# Substitutions in an antibody Fv against ribosomal protein L36

The target, 60S ribosomal protein L36: MCRQIAREVVGLAPYERRILDMIKTGGSSADKRIYKFAKRRLGSHKRALAKREDIKNVNSQQRARAAAH

The starting antibody Fv: VH: EVQLQQSGPELVKPGASVKMSCKASGYTFTDYFIHWNKQSHGKSLEWIGYIDGDGSGTGYNHKFKGKATLTVDKSSSTAYMDVRTLTSEDSAVYYCGREEDFEIAYWGQGTTLTVSS VL: DVLMTQTPLSLPVSLGDQASISCRSSQTEHKELLRLLLEWYLQKPGQSPKLLIYKASDRESGVPDRFSGSGSGTDFTLKISRVEAEDLGVYYCFQSLQVPFTFGGGTKLEIK

A model of the two together, with the target as the first chain:
């Protein structure tokens, strides 16, 4: 809990930033390529899927904050 | 050492089809995408598409939809491209390439296709 | 489709010269992300392309440090300090931000 909140405030690790940037490109092909990138870094199918979804949530939160302005 | 070995040159007549291969070695084939690119003589490269080495998905340049079909055989670590209804405009060198982390870091030697009446 | 425009088309040099090659993109959406998916390839005569630079400025393993890439937005540059004979060939920029992925038209580096 506290770690996730701090991560959103402090920012993302470099590879997580790369995932976020790739999510923003928005292509359906991006999801599979992002997964492969994450799996090679994390070494686990489950961790790769979870990380991709975690960073998708970060993107959605950022977009929601931008829209509220 | 990552290697991509492509099938040999093809000389075919208009209207026929050809299936060329790209055999991978030195890595876990199913962990990476394979891209295909076309280079007509004396011209720039043109991206055709990619295929997941695990066989689960493809992406195509709209110019090649219906013209080129990408497949893989996981048991032989081989990617294939089938080009149908050949015309002289399909004469080119075709390259396969393995995606690393979004870039095409490894390239095959190319397959020369000549379509001649 | 995103057009990648390289200049010059031909770049004659003497060995030891500095060379500079430009790549400009017609990308409009998400253009601030293009540098993350911008590569440079060298195709030497009779050979397949070889990756030199990825993420606009990162050198691939084994690429000499006389190659440097830079740029952001839609404008990118490849510089070669002290050109050597093995640097001759055609240089291509490439974007994989938007499908279809597209190459530049190429810049031929050749001896004067």

The site was helical and strongly basic. Arg18, Lys32, Arg33, Lys36 and Arg40 supplied much of its positive charge, while Met22 and Phe37 offered nonpolar surface. Every structure and binding outcome here came from computation rather than experiment.

H: and L: mark the antibody's heavy and light chains, each numbered sequentially, and unprefixed residues belong to the target. Each mutant was compared with the current lead, initially the starting Fv.

## 1. H:Tyr50, L:Lys55 and L:Ser96

Changing H:tyrosine 50 to asparagine, L:lysine 55 to tryptophan and L:serine 96 to glutamine was a large loss for predicted binding. In the lead, H:Tyr50 rested against Ser29, L:Lys55 lay against Arg18 despite their like charges, and L:Ser96 grazed Arg33. The mutant could not be placed reliably, leaving its contacts unknown. Any relief of charge repulsion may have been outweighed by the lost tyrosine ring or added bulk.

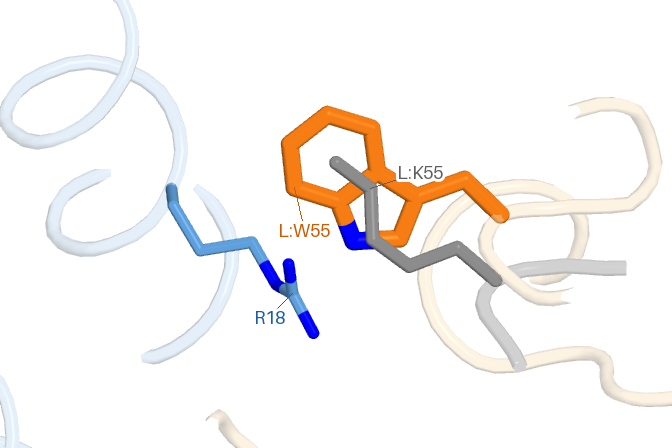
L:lysine 55 to tryptophan beside Arg18, with the old side chain gray, the new one orange and target residues blue. Only one of the repeated predictions is pictured each time, with dashes for its possible hydrogen bonds; the discussion ignores those that don't recur across predictions.

## 2. H:Tyr32, H:Tyr50 and H:Glu99

Between the current lead and a mutant taking H:tyrosine 32 to glycine, H:tyrosine 50 to aspartate and H:glutamate 99 to glutamine, the lead was by far the better predicted binder. The tyrosines had covered Arg40 and Ser29, and H:Glu99 in CDR-H3 had formed a salt bridge with Arg33. No dependable pose emerged, but removing rings and neutralizing that acid plausibly cost both packing and attraction.

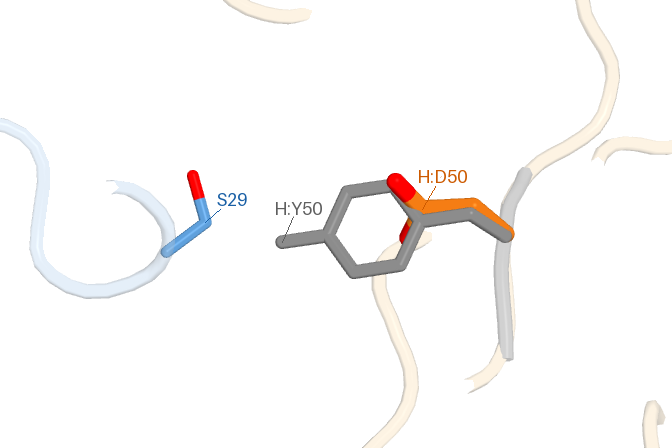
H:tyrosine 50 to aspartate near Ser29, overlaid on the lead's pose.

## 3. H:Asp101, H:Phe102 and L:Leu36

The mutant with H:aspartate 101 to asparagine, H:phenylalanine 102 to alanine and L:leucine 36 to glutamine was predicted to bind far worse. H:Asp101 had paired with Arg40 and Arg41, while H:Phe102 nestled among Arg18, Met22, Arg33 and Phe37. L:Leu36 had touched Asp21 and hydrogen-bonded through its backbone to Arg18. The new arrangement was uncertain, though alanine could hardly have filled the ring's space.

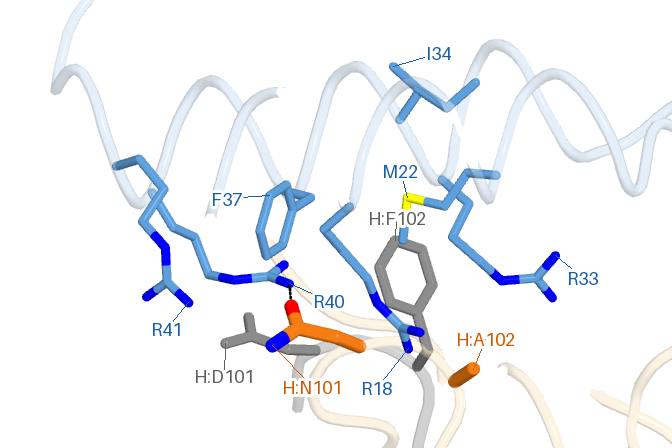
H:aspartate 101 to asparagine and H:phenylalanine 102 to alanine, with Arg18, Met22, Arg33, Phe37, Arg40 and Arg41.

## 4. H:Tyr32 and L:Phe101

Following substitution of H:tyrosine 32 to glutamate and L:phenylalanine 101 to serine, predicted binding was sharply reduced. These rings had lain against Arg40 and Arg33, respectively, and the mutant had no trustworthy pose. Aromatic faces suit arginine's flat, charged end, so even a complementary acid may have been a poor replacement.

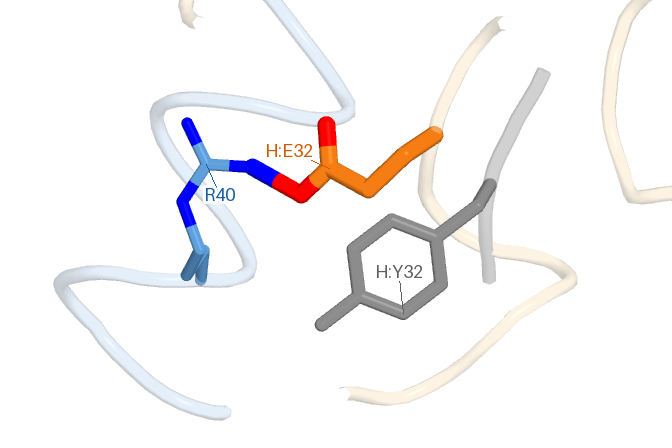
H:tyrosine 32 to glutamate beside Arg40.

## 5. H:Thr30, H:Asp52 and L:Leu33

When H:threonine 30 to isoleucine, H:aspartate 52 to glycine and L:leucine 33 to isoleucine were introduced into the current lead, modelled binding was greatly weakened. H:Thr30 had hydrogen-bonded to Lys36 through its backbone, H:Asp52 had bridged Lys32 and Lys36, and L:Leu33 had packed against Lys24 and Thr25. With the new pose unresolved, the missing acid was a plausible but unisolated cause.

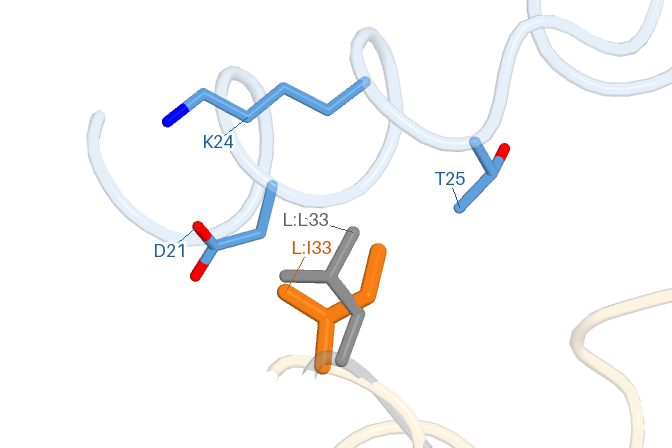
L:leucine 33 to isoleucine near Asp21, Lys24 and Thr25, overlaid on the lead's pose.

## 6. H:Ser56, H:Glu100 and L:Leu36

Changing H:serine 56 to glutamate, H:glutamate 100 to tyrosine and L:leucine 36 to tyrosine was a loss for predicted binding. H:Ser56 had hydrogen-bonded to Lys32, while the other two positions used their backbones to reach Arg40 and Arg18. All three side chains grew, so crowding was possible, but no reliable pose showed it.

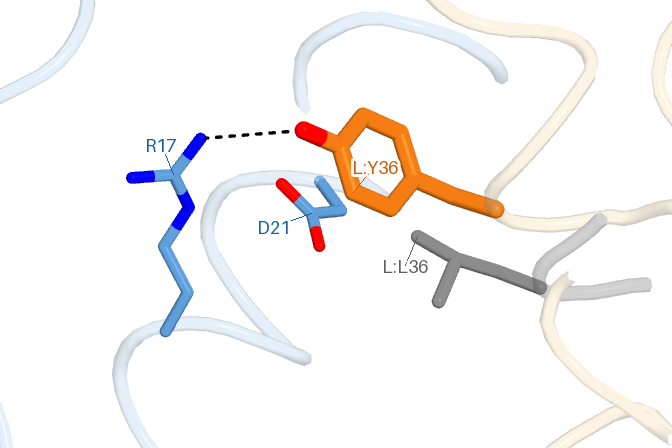
L:leucine 36 to tyrosine near Arg17 and Asp21.

## 7. H:Asp54, H:Glu99 and L:Lys55

Against a mutant carrying H:aspartate 54 to serine, H:glutamate 99 to aspartate and L:lysine 55 to glutamate, the current lead was predicted to bind much better. An acid beside Arg18 looked attractive on charge alone. However, serine could not keep H:Asp54's salt bridges to Lys32 and Lys36, and the shorter acid at H:99 may have fallen short of Arg33. The mutant's placement remained uncertain.

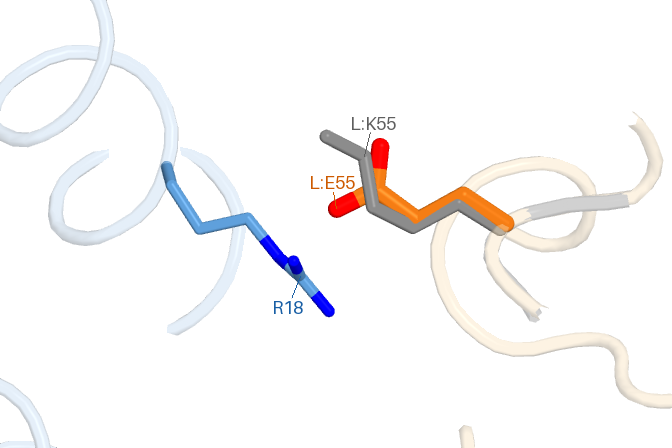
L:lysine 55 to glutamate beside Arg18, overlaid on the lead's pose.

## 8. H:Thr30, H:Phe33 and H:Phe102

With H:threonine 30 to isoleucine, H:phenylalanine 33 to glutamine and H:phenylalanine 102 to alanine, the Fv was expected to bind far worse. H:Phe33 in CDR-H1 had spanned Lys32, Arg33 and Lys36, whose long stems offer nonpolar surface. Losing it along with the CDR-H3 ring probably stripped out central packing, and no convincing complex was found.

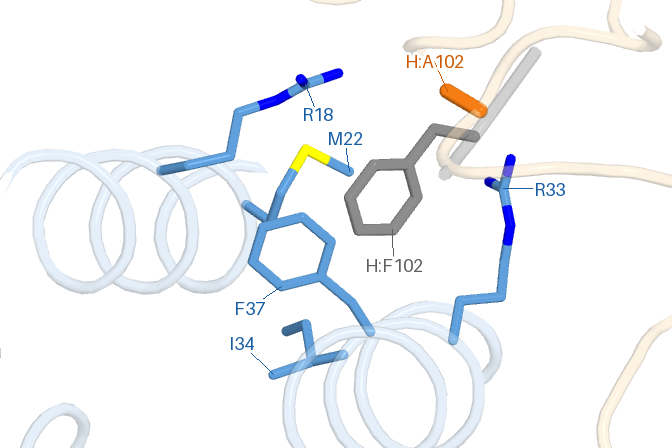
H:phenylalanine 102 to alanine among Arg18, Met22, Arg33, Ile34 and Phe37, overlaid on the lead's pose.

## 9. H:Asp31, H:Tyr32 and H:Ser56

After substitution of H:aspartate 31 to glutamate, H:tyrosine 32 to glycine and H:serine 56 to tryptophan, computed binding fell steeply. H:Asp31 had paired with Lys39, and glutamate preserved its charge. Glycine, however, offered Arg40 no ring, and tryptophan replaced a small hydrogen-bonding partner of Lys32. Either could have mattered, since the new contacts were undetermined.

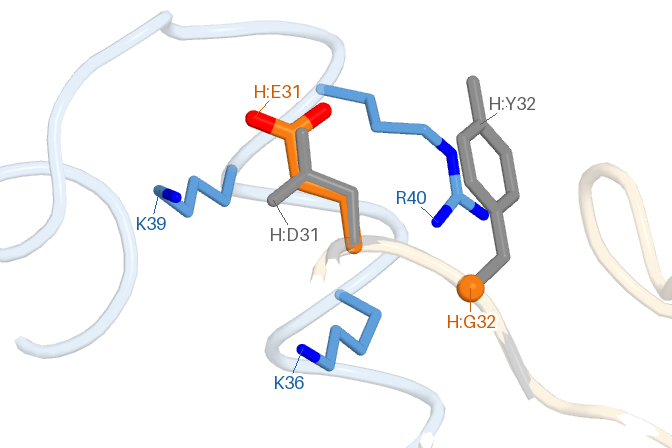
H:aspartate 31 to glutamate and H:tyrosine 32 to glycine near Lys36, Lys39 and Arg40, overlaid on the lead's pose.

## 10. H:Tyr32, H:Phe33 and L:Lys55

Introducing H:tyrosine 32 to glutamine, H:phenylalanine 33 to glutamate and L:lysine 55 to glutamate greatly weakened predicted binding and left no credible pose. The Fv became more negative but gave up the rings covering Lys32, Arg33, Lys36 and Arg40. This suggested that opposite charge could not substitute for a close fit.

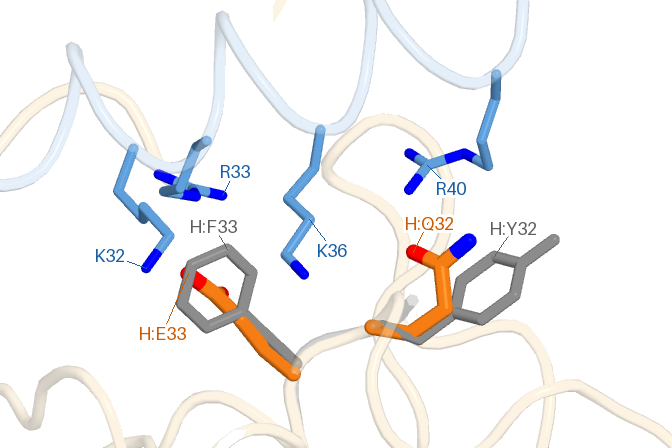
H:phenylalanine 33 to glutamate and H:tyrosine 32 to glutamine near Lys32, Arg33, Lys36 and Arg40, overlaid on the lead's pose.

## 11. L:Leu33, L:Arg35 and L:Leu97

Changing L:leucine 33 to isoleucine, L:arginine 35 to glutamate and L:leucine 97 to phenylalanine was a loss for modelled binding. Both leucines had met Thr25, whereas L:Arg35 had no stable target contact. Altered branching or a larger ring may have fitted poorly there, although the pose was too uncertain to tell.

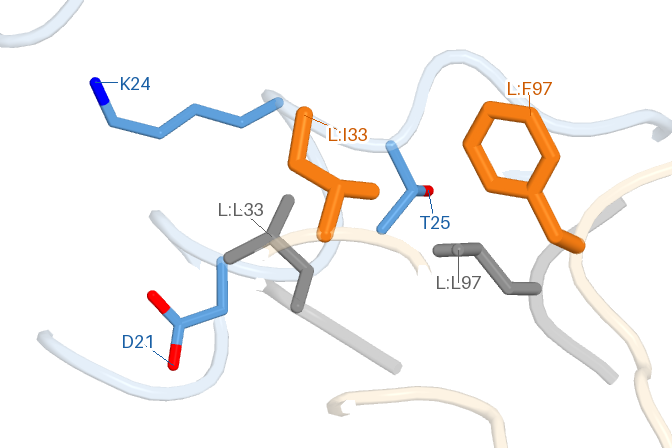
L:leucine 33 to isoleucine and L:leucine 97 to phenylalanine near Asp21, Lys24 and Thr25.

## 12. H:Tyr50, H:Asp101 and L:Phe101

Of the current lead and a mutant with H:tyrosine 50 to proline, H:aspartate 101 to arginine and L:phenylalanine 101 to tryptophan, the lead was much the stronger predicted binder. The charge reversal probably turned attraction to Arg40 and Arg41 into repulsion. Proline might also have distorted the backbone near Ser29, and tryptophan might have crowded Arg33. No dependable pose distinguished these possibilities.

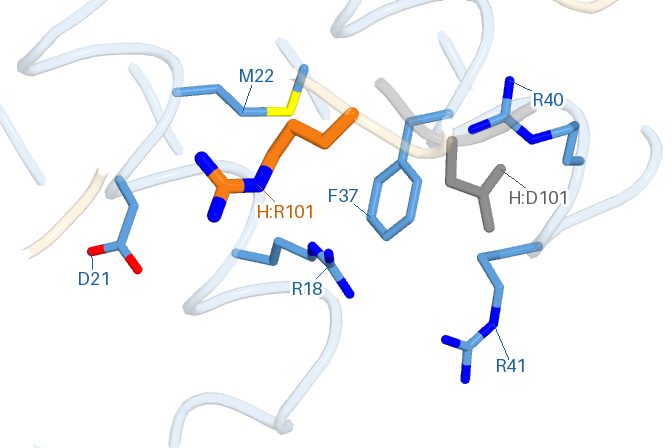
H:aspartate 101 to arginine, with Arg18, Asp21, Met22, Phe37, Arg40 and Arg41.

## 13. H:Gly57, L:Leu36 and L:Leu97

The mutant with H:glycine 57 to alanine, L:leucine 36 to alanine and L:leucine 97 to glycine was predicted to bind better and became the current lead. H:Ala57 packed against Lys32, where glycine had made no lasting contact. L:Ala36 kept the backbone bond to Arg18 and the contact with Asp21, while L:Gly97 only brushed Thr25 and Gly26.

Elsewhere, H:Tyr50 shifted from Ser29 to Arg33, H:Phe102 reached Ile34, and H:Glu103 gained a salt bridge to Arg18, while H:Asp31 lost its bridge to Lys39. Smaller light-chain side chains may have let the Fv settle differently, but no substitution could be credited alone.

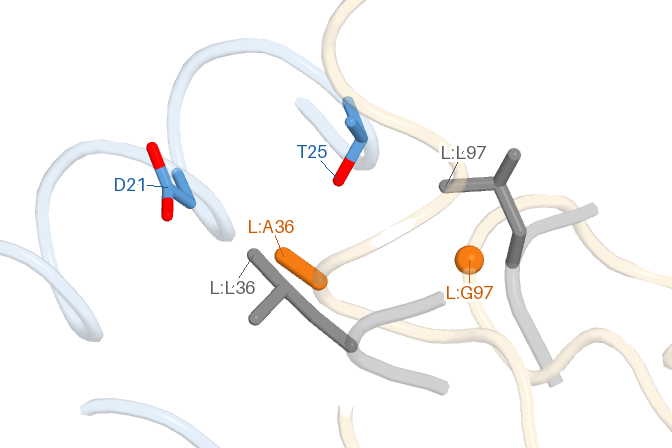
L:leucine 36 to alanine and L:leucine 97 to glycine near Asp21 and Thr25.

## 14. H:Glu103 and L:Arg35

Following substitution of H:glutamate 103 to glutamine and L:arginine 35 to lysine, predicted binding was enhanced, and both were carried forward. The salt bridge to Arg18 became a hydrogen bond, and L:35 still had no persistent target contact. Backbone bonds from H:Glu100 to Arg40, and from H:Phe102 and L:Ser96 to Arg33, disappeared. These contacts did not explain the gain.

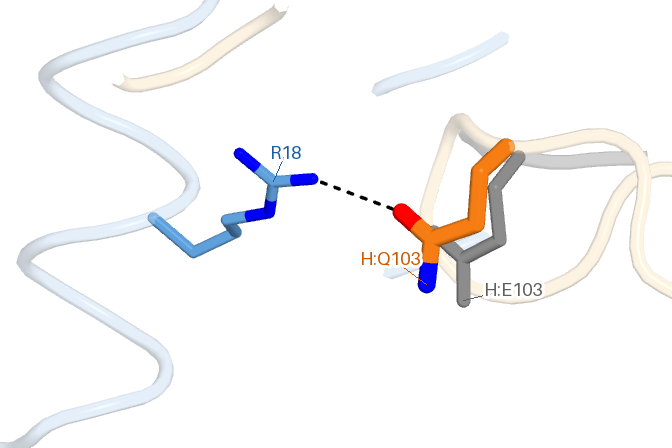
H:glutamate 103 to glutamine beside Arg18.

## 15. H:Asp52, H:Ala57 and L:Leu33

When H:aspartate 52 to asparagine, H:alanine 57 to valine and L:leucine 33 to alanine entered the current lead, predicted binding was severely weakened, so the lead stood. Asparagine lacked the charge that paired with Lys32 and Lys36, valine may have crowded Lys32, and alanine offered Lys24 and Thr25 less surface. Without a reliable pose, these remained inferences.

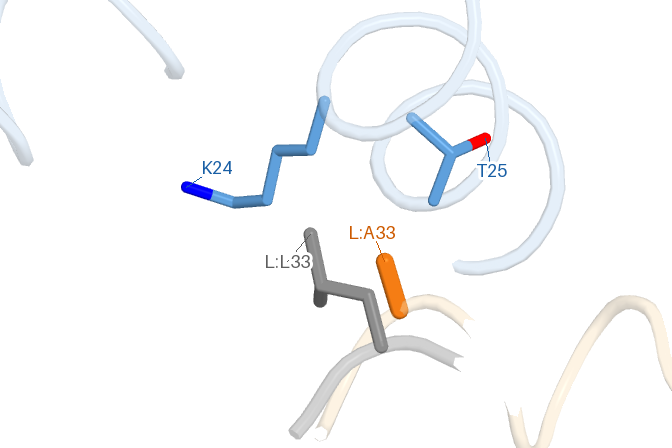
L:leucine 33 to alanine near Lys24 and Thr25, overlaid on the lead's pose.

## 16. L:Lys31, L:Glu60 and L:Val99

Changing L:lysine 31 to proline, L:glutamate 60 to alanine and L:valine 99 to lysine was a gain for predicted binding, and all three were kept. None of the old residues had touched the target consistently, and of the new ones only L:Lys99 grazed it, at Ser29. H:Gln103 lost its hydrogen bond to Arg18. Proline may have stiffened CDR-L1, but the contacts left the improvement unexplained.

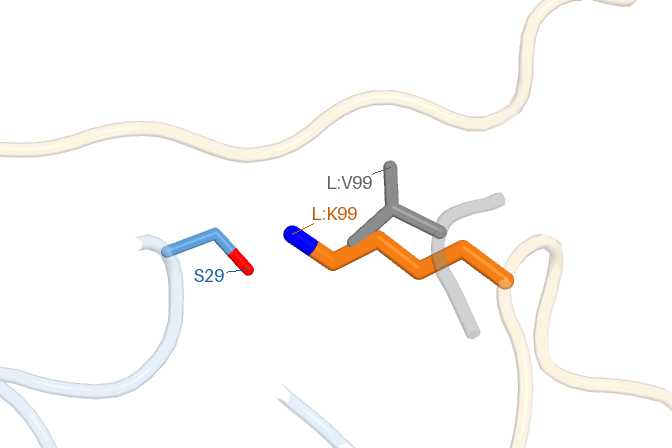
L:valine 99 to lysine near Ser29.

## The resulting design

The best design combined the substitutions of mutants 13, 14 and 16. It had a confidently modelled interface and was predicted to bind far better than the starting Fv.

Its sequence: VH: EVQLQQSGPELVKPGASVKMSCKASGYTFTDYFIHWNKQSHGKSLEWIGYIDGDGSATGYNHKFKGKATLTVDKSSSTAYMDVRTLTSEDSAVYYCGREEDFQIAYWGQGTTLTVSS VL: DVLMTQTPLSLPVSLGDQASISCRSSQTEHPELLKALLEWYLQKPGQSPKLLIYKASDRASGVPDRFSGSGSGTDFTLKISRVEAEDLGVYYCFQSGQKPFTFGGGTKLEIK

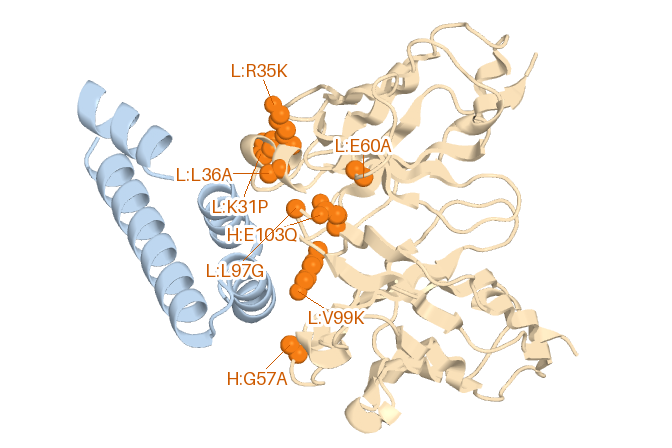
The whole final complex, with the target pale blue, the binder pale orange and side chains differing from the start as orange spheres.

## What this target wants from a binder

The predictions favored aromatic packing combined with well-placed acids. H:Phe102 lay among Arg18, Met22, Arg33, Ile34 and Phe37, and H:Phe33 spanned Lys32, Arg33 and Lys36. H:Tyr32 covered Arg40, while H:Tyr50 and L:Phe101 met Arg33. H:Asp52 and H:Asp54 paired with Lys32 and Lys36, and H:Glu99 with Arg33. H:Asp101 also stayed, although it finished against Phe37 and backbone-bonded to Arg18, without its original salt bridges.

Around this core, the models favored leucines at L:33 and L:37 near Thr25, and small residues at H:56, H:57, L:36 and L:97. They disfavored mutants that traded rings for polar or tiny side chains, removed the lysine-binding acids, or put large rings at H:56, L:36 or L:97. Because substitutions always came in groups, these preferences were better supported as a pattern than at any single position.